# Nanobody variants against Leptonema illini Prp

The target was the ribosomal processing cysteine protease Prp from Leptonema illini, possibly a single domain of it.

Target sequence: MIEISLRSDSEGRLTELQATGHAGLAVKGNDILCAAVSALLENLAAGLSEVVKAAEVRRDGDELRILIRPEAATELLCGTTLLTLKRLQSQHPDRIRITIQPELS

Starting nanobody (VHH): DVQLVESGGGVVQPGGSLRLSCVASGYLSVDYVLGWYRQAPGKEREKVAHITSYGGTGYADSAKGRFTISRDESKNTVYLQMNSLRPEDTAAYYCRALDLVLDRDYWGQGTLVTVSS

Computed backbone of the complex, before any changes:
Amino acid sequence: MIEISLRSDSEGRLTELQATGHAGLAVKGNDILCAAVSALLENLAAGLSEVVKAAEVRRDGDELRILIRPEAATELLCGTTLLTLKRLQSQHPDRIRITIQPELS
Amino acid sequence: DVQLVESGGGVVQPGGSLRLSCVASGYLSVDYVLGWYRQAPGKEREKVAHITSYGGTGYADSAKGRFTISRDESKNTVYLQMNSLRPEDTAAYYCRALDLVLDRDYWGQGTLVTVSS
Repeated sequence: MIEISLRSDSEGRLTELQATGHAGLAVKGNDILCAAVSALLENLAAGLSEVVKAAEVRRDGDELRILIRPEAATELLCGTTLLTLKRLQSQHPDRIRITIQPELS
Repeated sequence: DVQLVESGGGVVQPGGSLRLSCVASGYLSVDYVLGWYRQAPGKEREKVAHITSYGGTGYADSAKGRFTISRDESKNTVYLQMNSLRPEDTAAYYCRALDLVLDRDYWGQGTLVTVSS
């Protein structure tokens, strides 16, 4: 199961993405879905942290965590990535779970 | 440019329910927020609830547990289900769209909700 967890601020802007079950196995295995999700997430992480320079990327085991300082460019990158991830989830609902975490007040 | 048309307002007794609808037409970028705001007579407009393009929701404290925001992506429609209505919920309710990429706000004309015994 690929797990993607999202957190937003009080205005609805994405501030955190956390993913598990996608990265290590996708690089090593024959699992096409894990490879696709890993490529999308690595592209997003690089775009946010290295191009827009508005995020910190942390990796720990099979967990990827992206802490985002939201701006128009981060919303564009996250939006295009989440659009594609939601389409993959609809095609593979037993393999991908996307959840929204409550905003901390 | 986006147009928002609200519907579903009316008069209900305390404890009653209403469902507001807002149809969005026009182009929104890939990342946006749809929401409901309200303004009672003599008060400032306040947020009631929002829903993001990816499904994240947020509620004002006054709405939690009683109101539910949802959307139908295929119809570009956002809903506000209002249960356990109280006289203090009486207000004009406005639909809002915020394009997070273009940083543009759009507002509907509003729909009136009256809760009276």

The target site comprised a helical face from Ala72 to Lys86, strand residues Leu6, Ser8 and Ile100, and a loop from Asp9 to Leu14. Numbering is sequential along each chain, without an antibody scheme. All structures and outcomes here were model predictions, and none was tested experimentally. Each mutant changed only the binder and was compared with the incumbent, the best design up to that point.

Mutant 1. With Leu98Phe and Val101Ile in CDR3, the predicted grip on the target loosened. Val101 had rested against target Leu76, while Leu98 had no stable contact. Both changes added bulk, but no reliable pose emerged to show whether crowding was responsible. The starting design stayed.

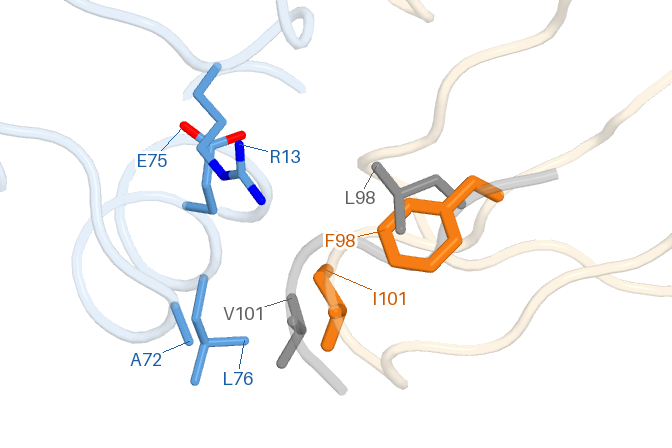
Val101Ile and Leu98Phe near target Glu75 and Leu76, with old side chains gray, new ones orange and target residues blue. Here and below, any dashes link polar atoms that lie close in one sampled model; the description keeps to bonds found in a majority of the models.

Mutant 2. Swapped into the incumbent, Val30His, Val33His, His50Thr and Val101Leu greatly impaired predicted binding. The valines at 30 and 101 had covered target Gly79, Leu83 and Leu76, and positions 33 and 50 lay by target Gly12. Larger residues may have fitted poorly, though the complex could not be placed with confidence.

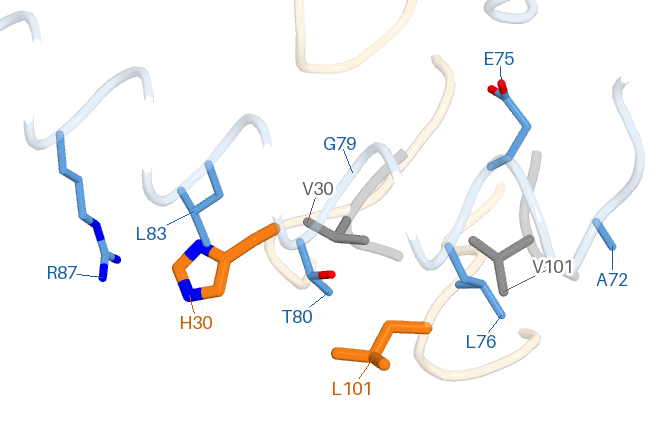
Val30His and Val101Leu beside target Leu76, Gly79 and Leu83.

Mutant 3. In the Thr52Asn and Asp103Glu variant, the modelled interaction was greatly strengthened. In CDR2, Thr52 had only leaned on target Gly12, whereas the Asn52 amide added hydrogen bonds to that residue's backbone and to target Ser8. In CDR3, the longer Glu103 reached target Ala72. Either could have helped, and both were carried forward.

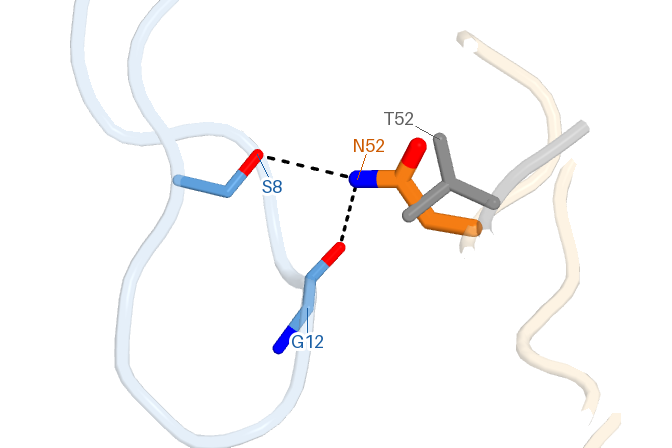
Thr52Asn with target Ser8 and Gly12.

Mutant 4. Given Asn52Arg, Gly56Asp, Val101Asp and Glu103Arg, the binder was expected to bind far worse. No dependable pose was found. The changes removed the amide that bonded to the target loop and put a charge where Val101 had met target Glu75 and Leu76, plausibly causing repulsion.

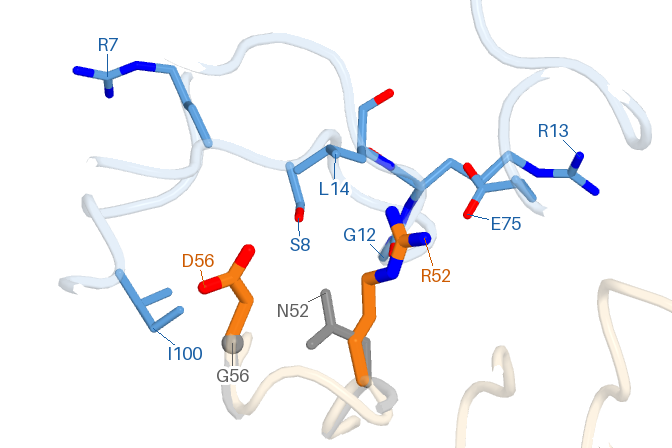
Asn52Arg and Gly56Asp, overlaid on the earlier design's pose, near target Ser8, Gly12 and Ile100.

Mutant 5. The binder with Val30Ile and Gly56Ser was predicted to bind more avidly than the incumbent. In CDR1, Ile30 kept valine's contacts with target Gly79 and Leu83 while offering more nonpolar surface. Gly56 had only grazed target Ile100, but the Ser56 hydroxyl bonded to the target's Glu103. The pair was adopted.

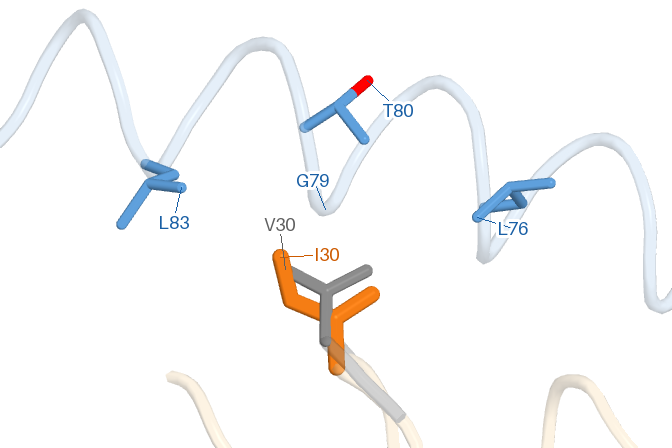
Val30Ile against target Leu76, Gly79 and Leu83.

Mutant 6. With Asp31Asn, Val33Leu, His50Met and Ser56Thr, the computed association deteriorated sharply. His50 and Ser56 had both hydrogen-bonded to target Glu103, which methionine could not readily do, and leucine added bulk beside target Gly12. Without a trustworthy pose, no single change could be blamed.

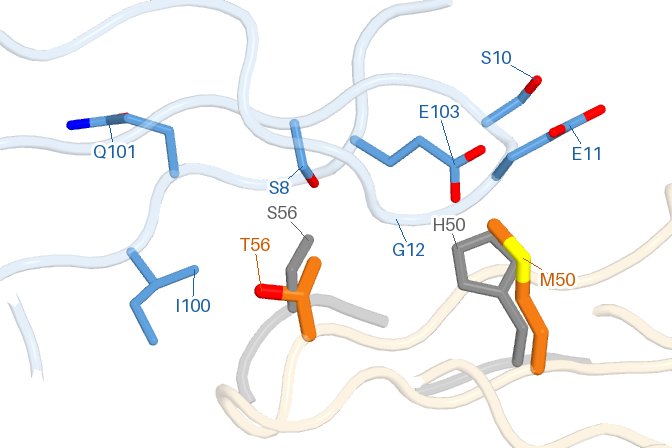
His50Met and Ser56Thr near target Glu11, Gly12 and Glu103.

Mutant 7. Ser56Arg and Gly58Arg loosened the predicted grip considerably. Both CDR2 positions had been next to target Glu103, so positive charge might have seemed suitable. The modelled placement was unreliable, however, and two long side chains may have lacked room.

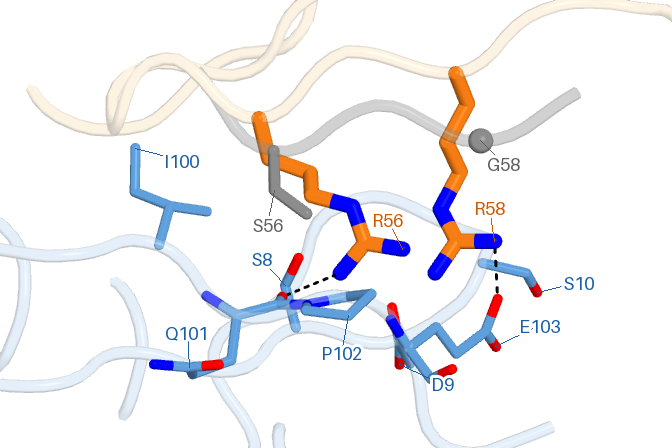
Ser56Arg and Gly58Arg near target Ser8, Ser10 and Glu103.

Mutant 8. Introducing Asp31Asn, Ser56Ala, Leu98Arg and Leu100Thr boosted predicted binding. Asp31 had held a negative charge close to target Glu75, whereas neutral Asn31 bonded to its backbone. Thr100 kept leucine's contacts with target Arg13 and Glu75 and added a hydrogen bond to the latter. These gains apparently outweighed the lost bonds from binder positions 50 and 56 to target Glu103, and from Asn52 to target Ser8. Arg98 made no lasting contact. All four changes were kept.

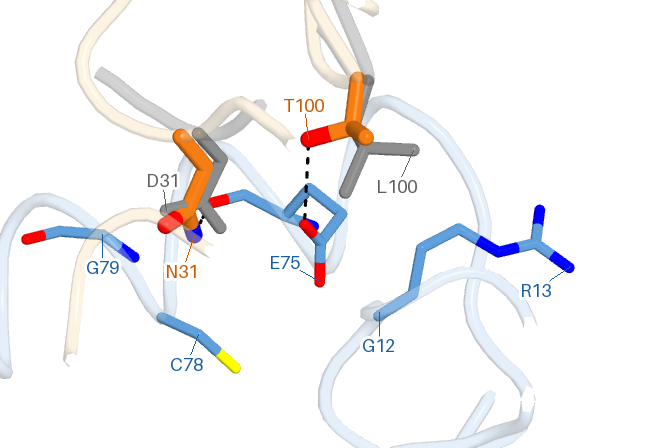
Leu100Thr and Asp31Asn around target Arg13 and Glu75.

Mutant 9. In the Ala56Gly and Glu103Asp variant, the modelled interaction was weakened. Glycine lost alanine's light touch on target Ser8, and the shorter Asp103 only brushed target Ala72. Binder Tyr54 also slipped off target Ile100. New hydrogen bonds to target Ser8 and Lys86 apparently did not make up for the thinner packing.

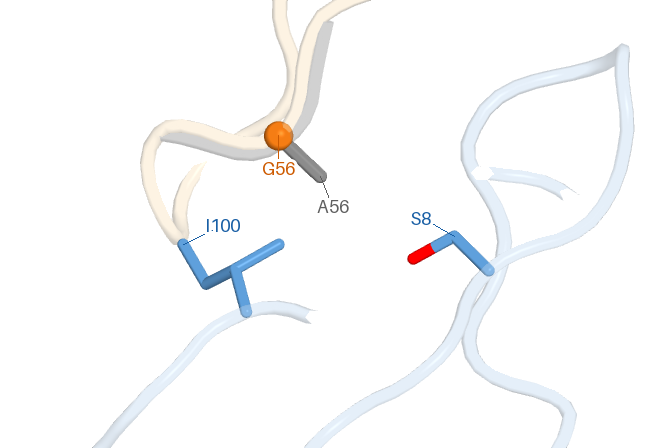
Ala56Gly beside target Ser8 and Ile100.

Mutant 10. Given Tyr54Trp and Thr100Ser, the binder was expected to bind about as before. Tryptophan occupied tyrosine's hydrophobic patch of target Leu6, Leu14, Leu82 and Ile100, and also touched Ser8. Serine lost contact with target Arg13 but kept the bond to Glu75. The aromatic ring and hydroxyl thus both survived, and the incumbent stayed.

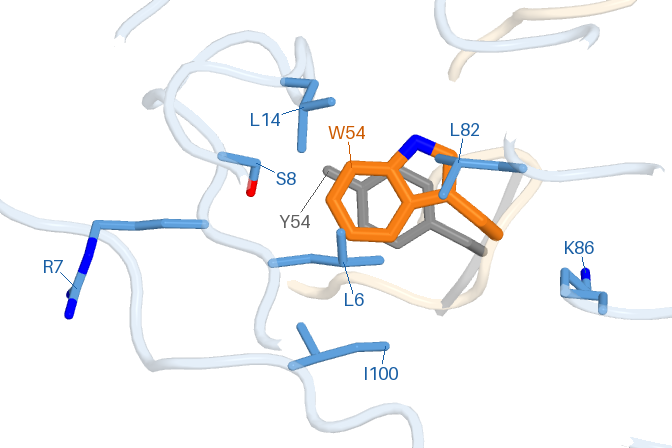
Tyr54Trp among target Leu6, Leu14, Leu82 and Ile100.

Mutant 11. The binder with Asn52Ala, Ser53Asp, Tyr54Arg and Ala56Ser was predicted to bind far less avidly. Its position on the target was uncertain. Alanine could not repeat the Asn52 bond to target Gly12, and arginine replaced the ring on the hydrophobic patch with a charge, both likely costs.

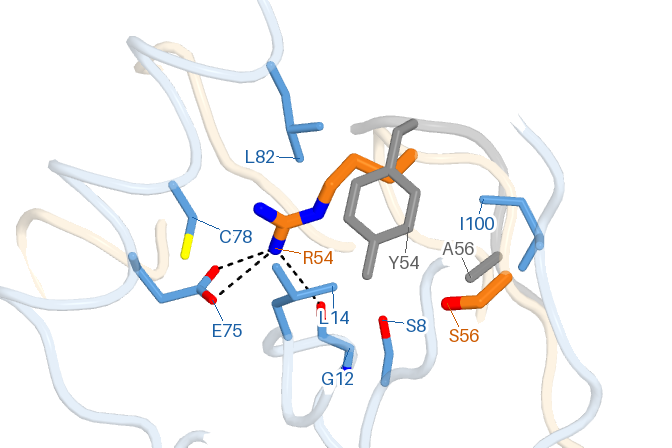
Tyr54Arg and Ala56Ser near target Ser8, Leu14, Leu82 and Ile100.

Mutant 12. With Asn31Leu and Gly58His, the computed association worsened greatly. Leu31 lay against target Glu75, Cys78 and Gly79 but could not make asparagine's backbone bond, and neighboring Ile30 left target Leu76. His58 reached target Ser10. The added packing seemed a poor substitute for the polar contact.

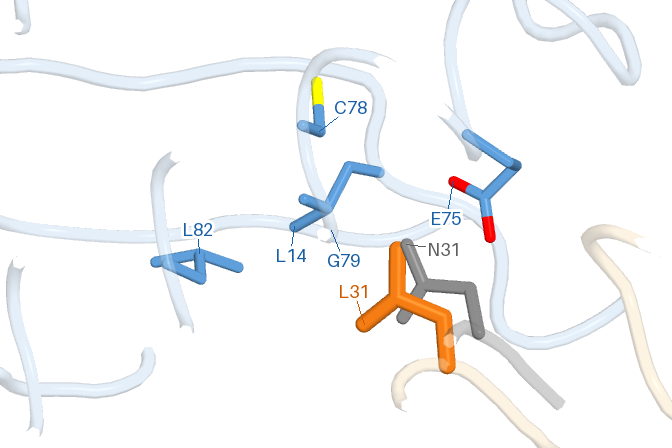
Asn31Leu against target Glu75, Cys78 and Gly79.

Mutant 13. Under Ile30Val, Tyr54Phe, Ala56Gly and Thr100Leu, the predicted grip slackened. Phe54 retained all of tyrosine's packing partners. Val30 traded target Leu76 for Thr80, Gly56 no longer grazed target Ser8, and Leu100 lacked the hydroxyl that had bonded to target Glu75, making these the likelier causes.

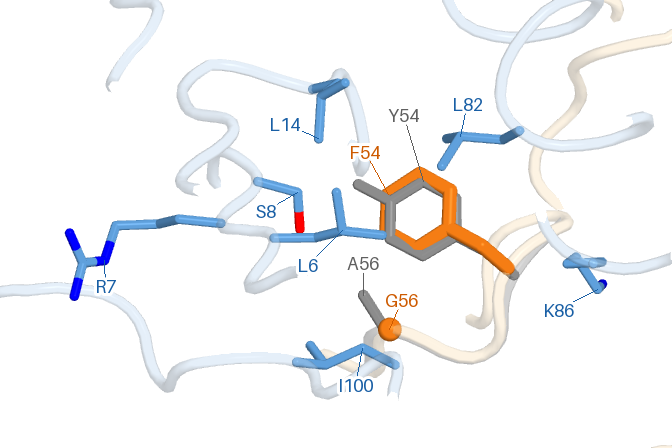
Tyr54Phe and Ala56Gly near target Leu6, Ser8, Leu82 and Ile100.

Mutant 14. Together, Leu28Ile, Ile30Val, Asn31Asp and Thr100Leu severely impaired predicted binding. Position 28 stayed clear of the target, and Val30 lost target Leu76. Both hydrogen bonds to target Glu75 vanished, and Asp31 again set a like charge beside it. That probably outweighed a regained salt bridge between framework Glu73 and target Lys86.

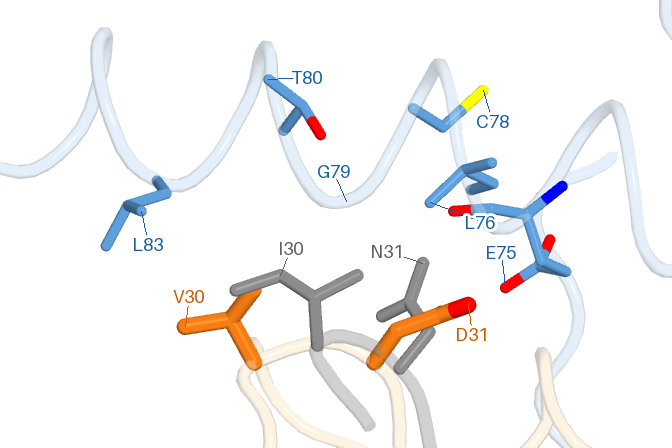
Ile30Val and Asn31Asp by target Glu75, Leu76, Gly79 and Leu83.

Mutant 15. In the Ile30Asn and Tyr54Phe variant, the modelled interaction was roughly preserved. Phe54 covered the same hydrophobic patch, suggesting that the tyrosine hydroxyl was dispensable. Asn30 kept target Gly79 but gave up Leu76 and Leu83, and the contacts did not explain why this cost so little. Neither change was adopted.

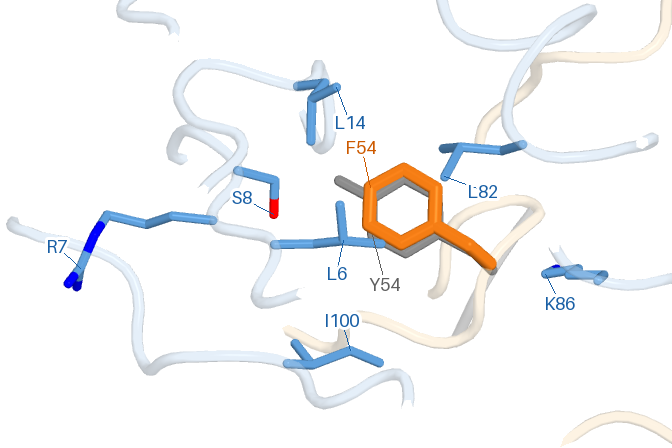
Tyr54Phe among target Leu6, Leu14, Leu82 and Ile100.

Mutant 16. Given Asn31His and Thr100Phe, the binder was expected to bind much worse. His31 still bonded to target Glu75, though no longer to its backbone. Phe100 extended to target Gly12 and lost threonine's hydrogen bond, while binder Val33 came off Gly12. The rings may have been too bulky for this polar spot.

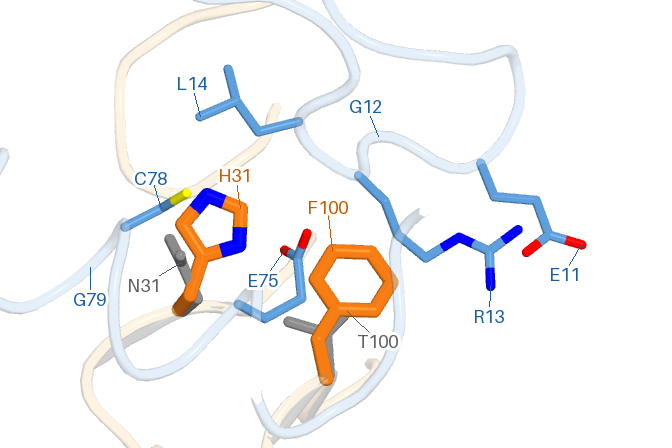
Thr100Phe and Asn31His around target Gly12, Arg13 and Glu75.

Mutant 17. The binder with Ser53Arg and Tyr54Gly was predicted to bind much less avidly. Glycine left target Leu6, Leu14 and Leu82 uncovered, probably the main loss. Arg53 only skimmed target Leu83 and the similarly charged Lys86, offering little in return.

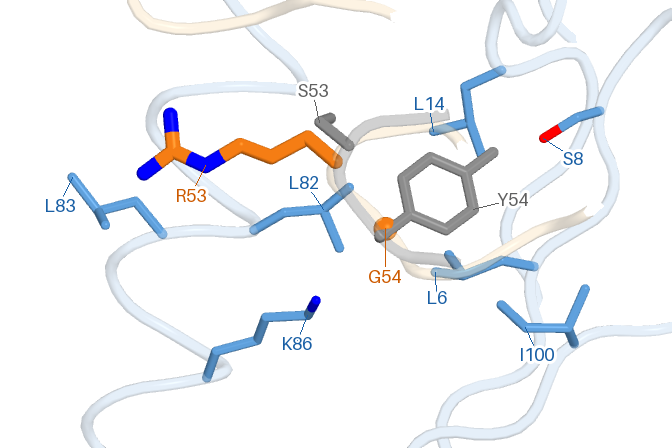
Tyr54Gly and Ser53Arg near target Leu6, Leu14, Leu82 and Lys86.

Mutant 18. With Tyr32Ile and Ser53Gly, the computed association improved. Neither new residue held a contact with the target, and Ser53 had only brushed target Lys86. Binder Ile30 shifted from target Leu76 to Leu82, and Asn31 packed less on target Glu75. The contacts did not account for the gain, which may have come from loop shape. Both changes were retained.

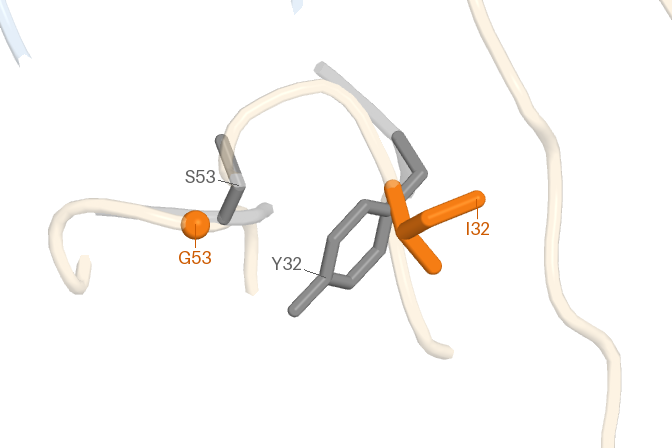
Ser53Gly and Tyr32Ile, with no target residue close enough to be drawn.

Mutant 18 was the best design overall, with a confidently modelled interface and far better predicted binding than the start. It carried Val30Ile, Asp31Asn, Tyr32Ile, Thr52Asn, Ser53Gly, Gly56Ala, Leu98Arg, Leu100Thr and Asp103Glu.

Final sequence: DVQLVESGGGVVQPGGSLRLSCVASGYLSINIVLGWYRQAPGKEREKVAHINGYGATGYADSAKGRFTISRDESKNTVYLQMNSLRPEDTAAYYCRARDTVLERDYWGQGTLVTVSS

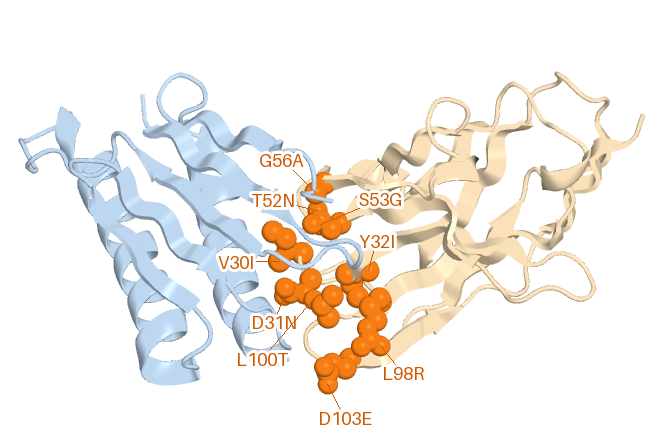
The final complex, with the target pale blue, the binder pale orange and side chains that differ from the start as orange spheres.

Because changes came in groups, the preferences at individual positions remained inferences. The predictions favored an aromatic ring at binder position 54, over target Leu6, Leu14, Leu82 and Ile100. Around target Glu75 they favored small, neutral hydrogen-bonding groups: Asn31, and threonine or serine at 100. The target loop was held by binder Asn52 bonding to the Gly12 backbone and framework Lys47 to the Ser10 backbone, with Val33 and His50 packed alongside. Binder Ile30, Val101 and Glu103 lay along the helical face, although position 30 also tolerated asparagine, and position 56 suited a small side chain such as alanine.

The predictions argued against removing the ring at binder position 54, placing negative charge or bulky side chains beside target Glu75, and introducing arginine at binder positions 52 to 58.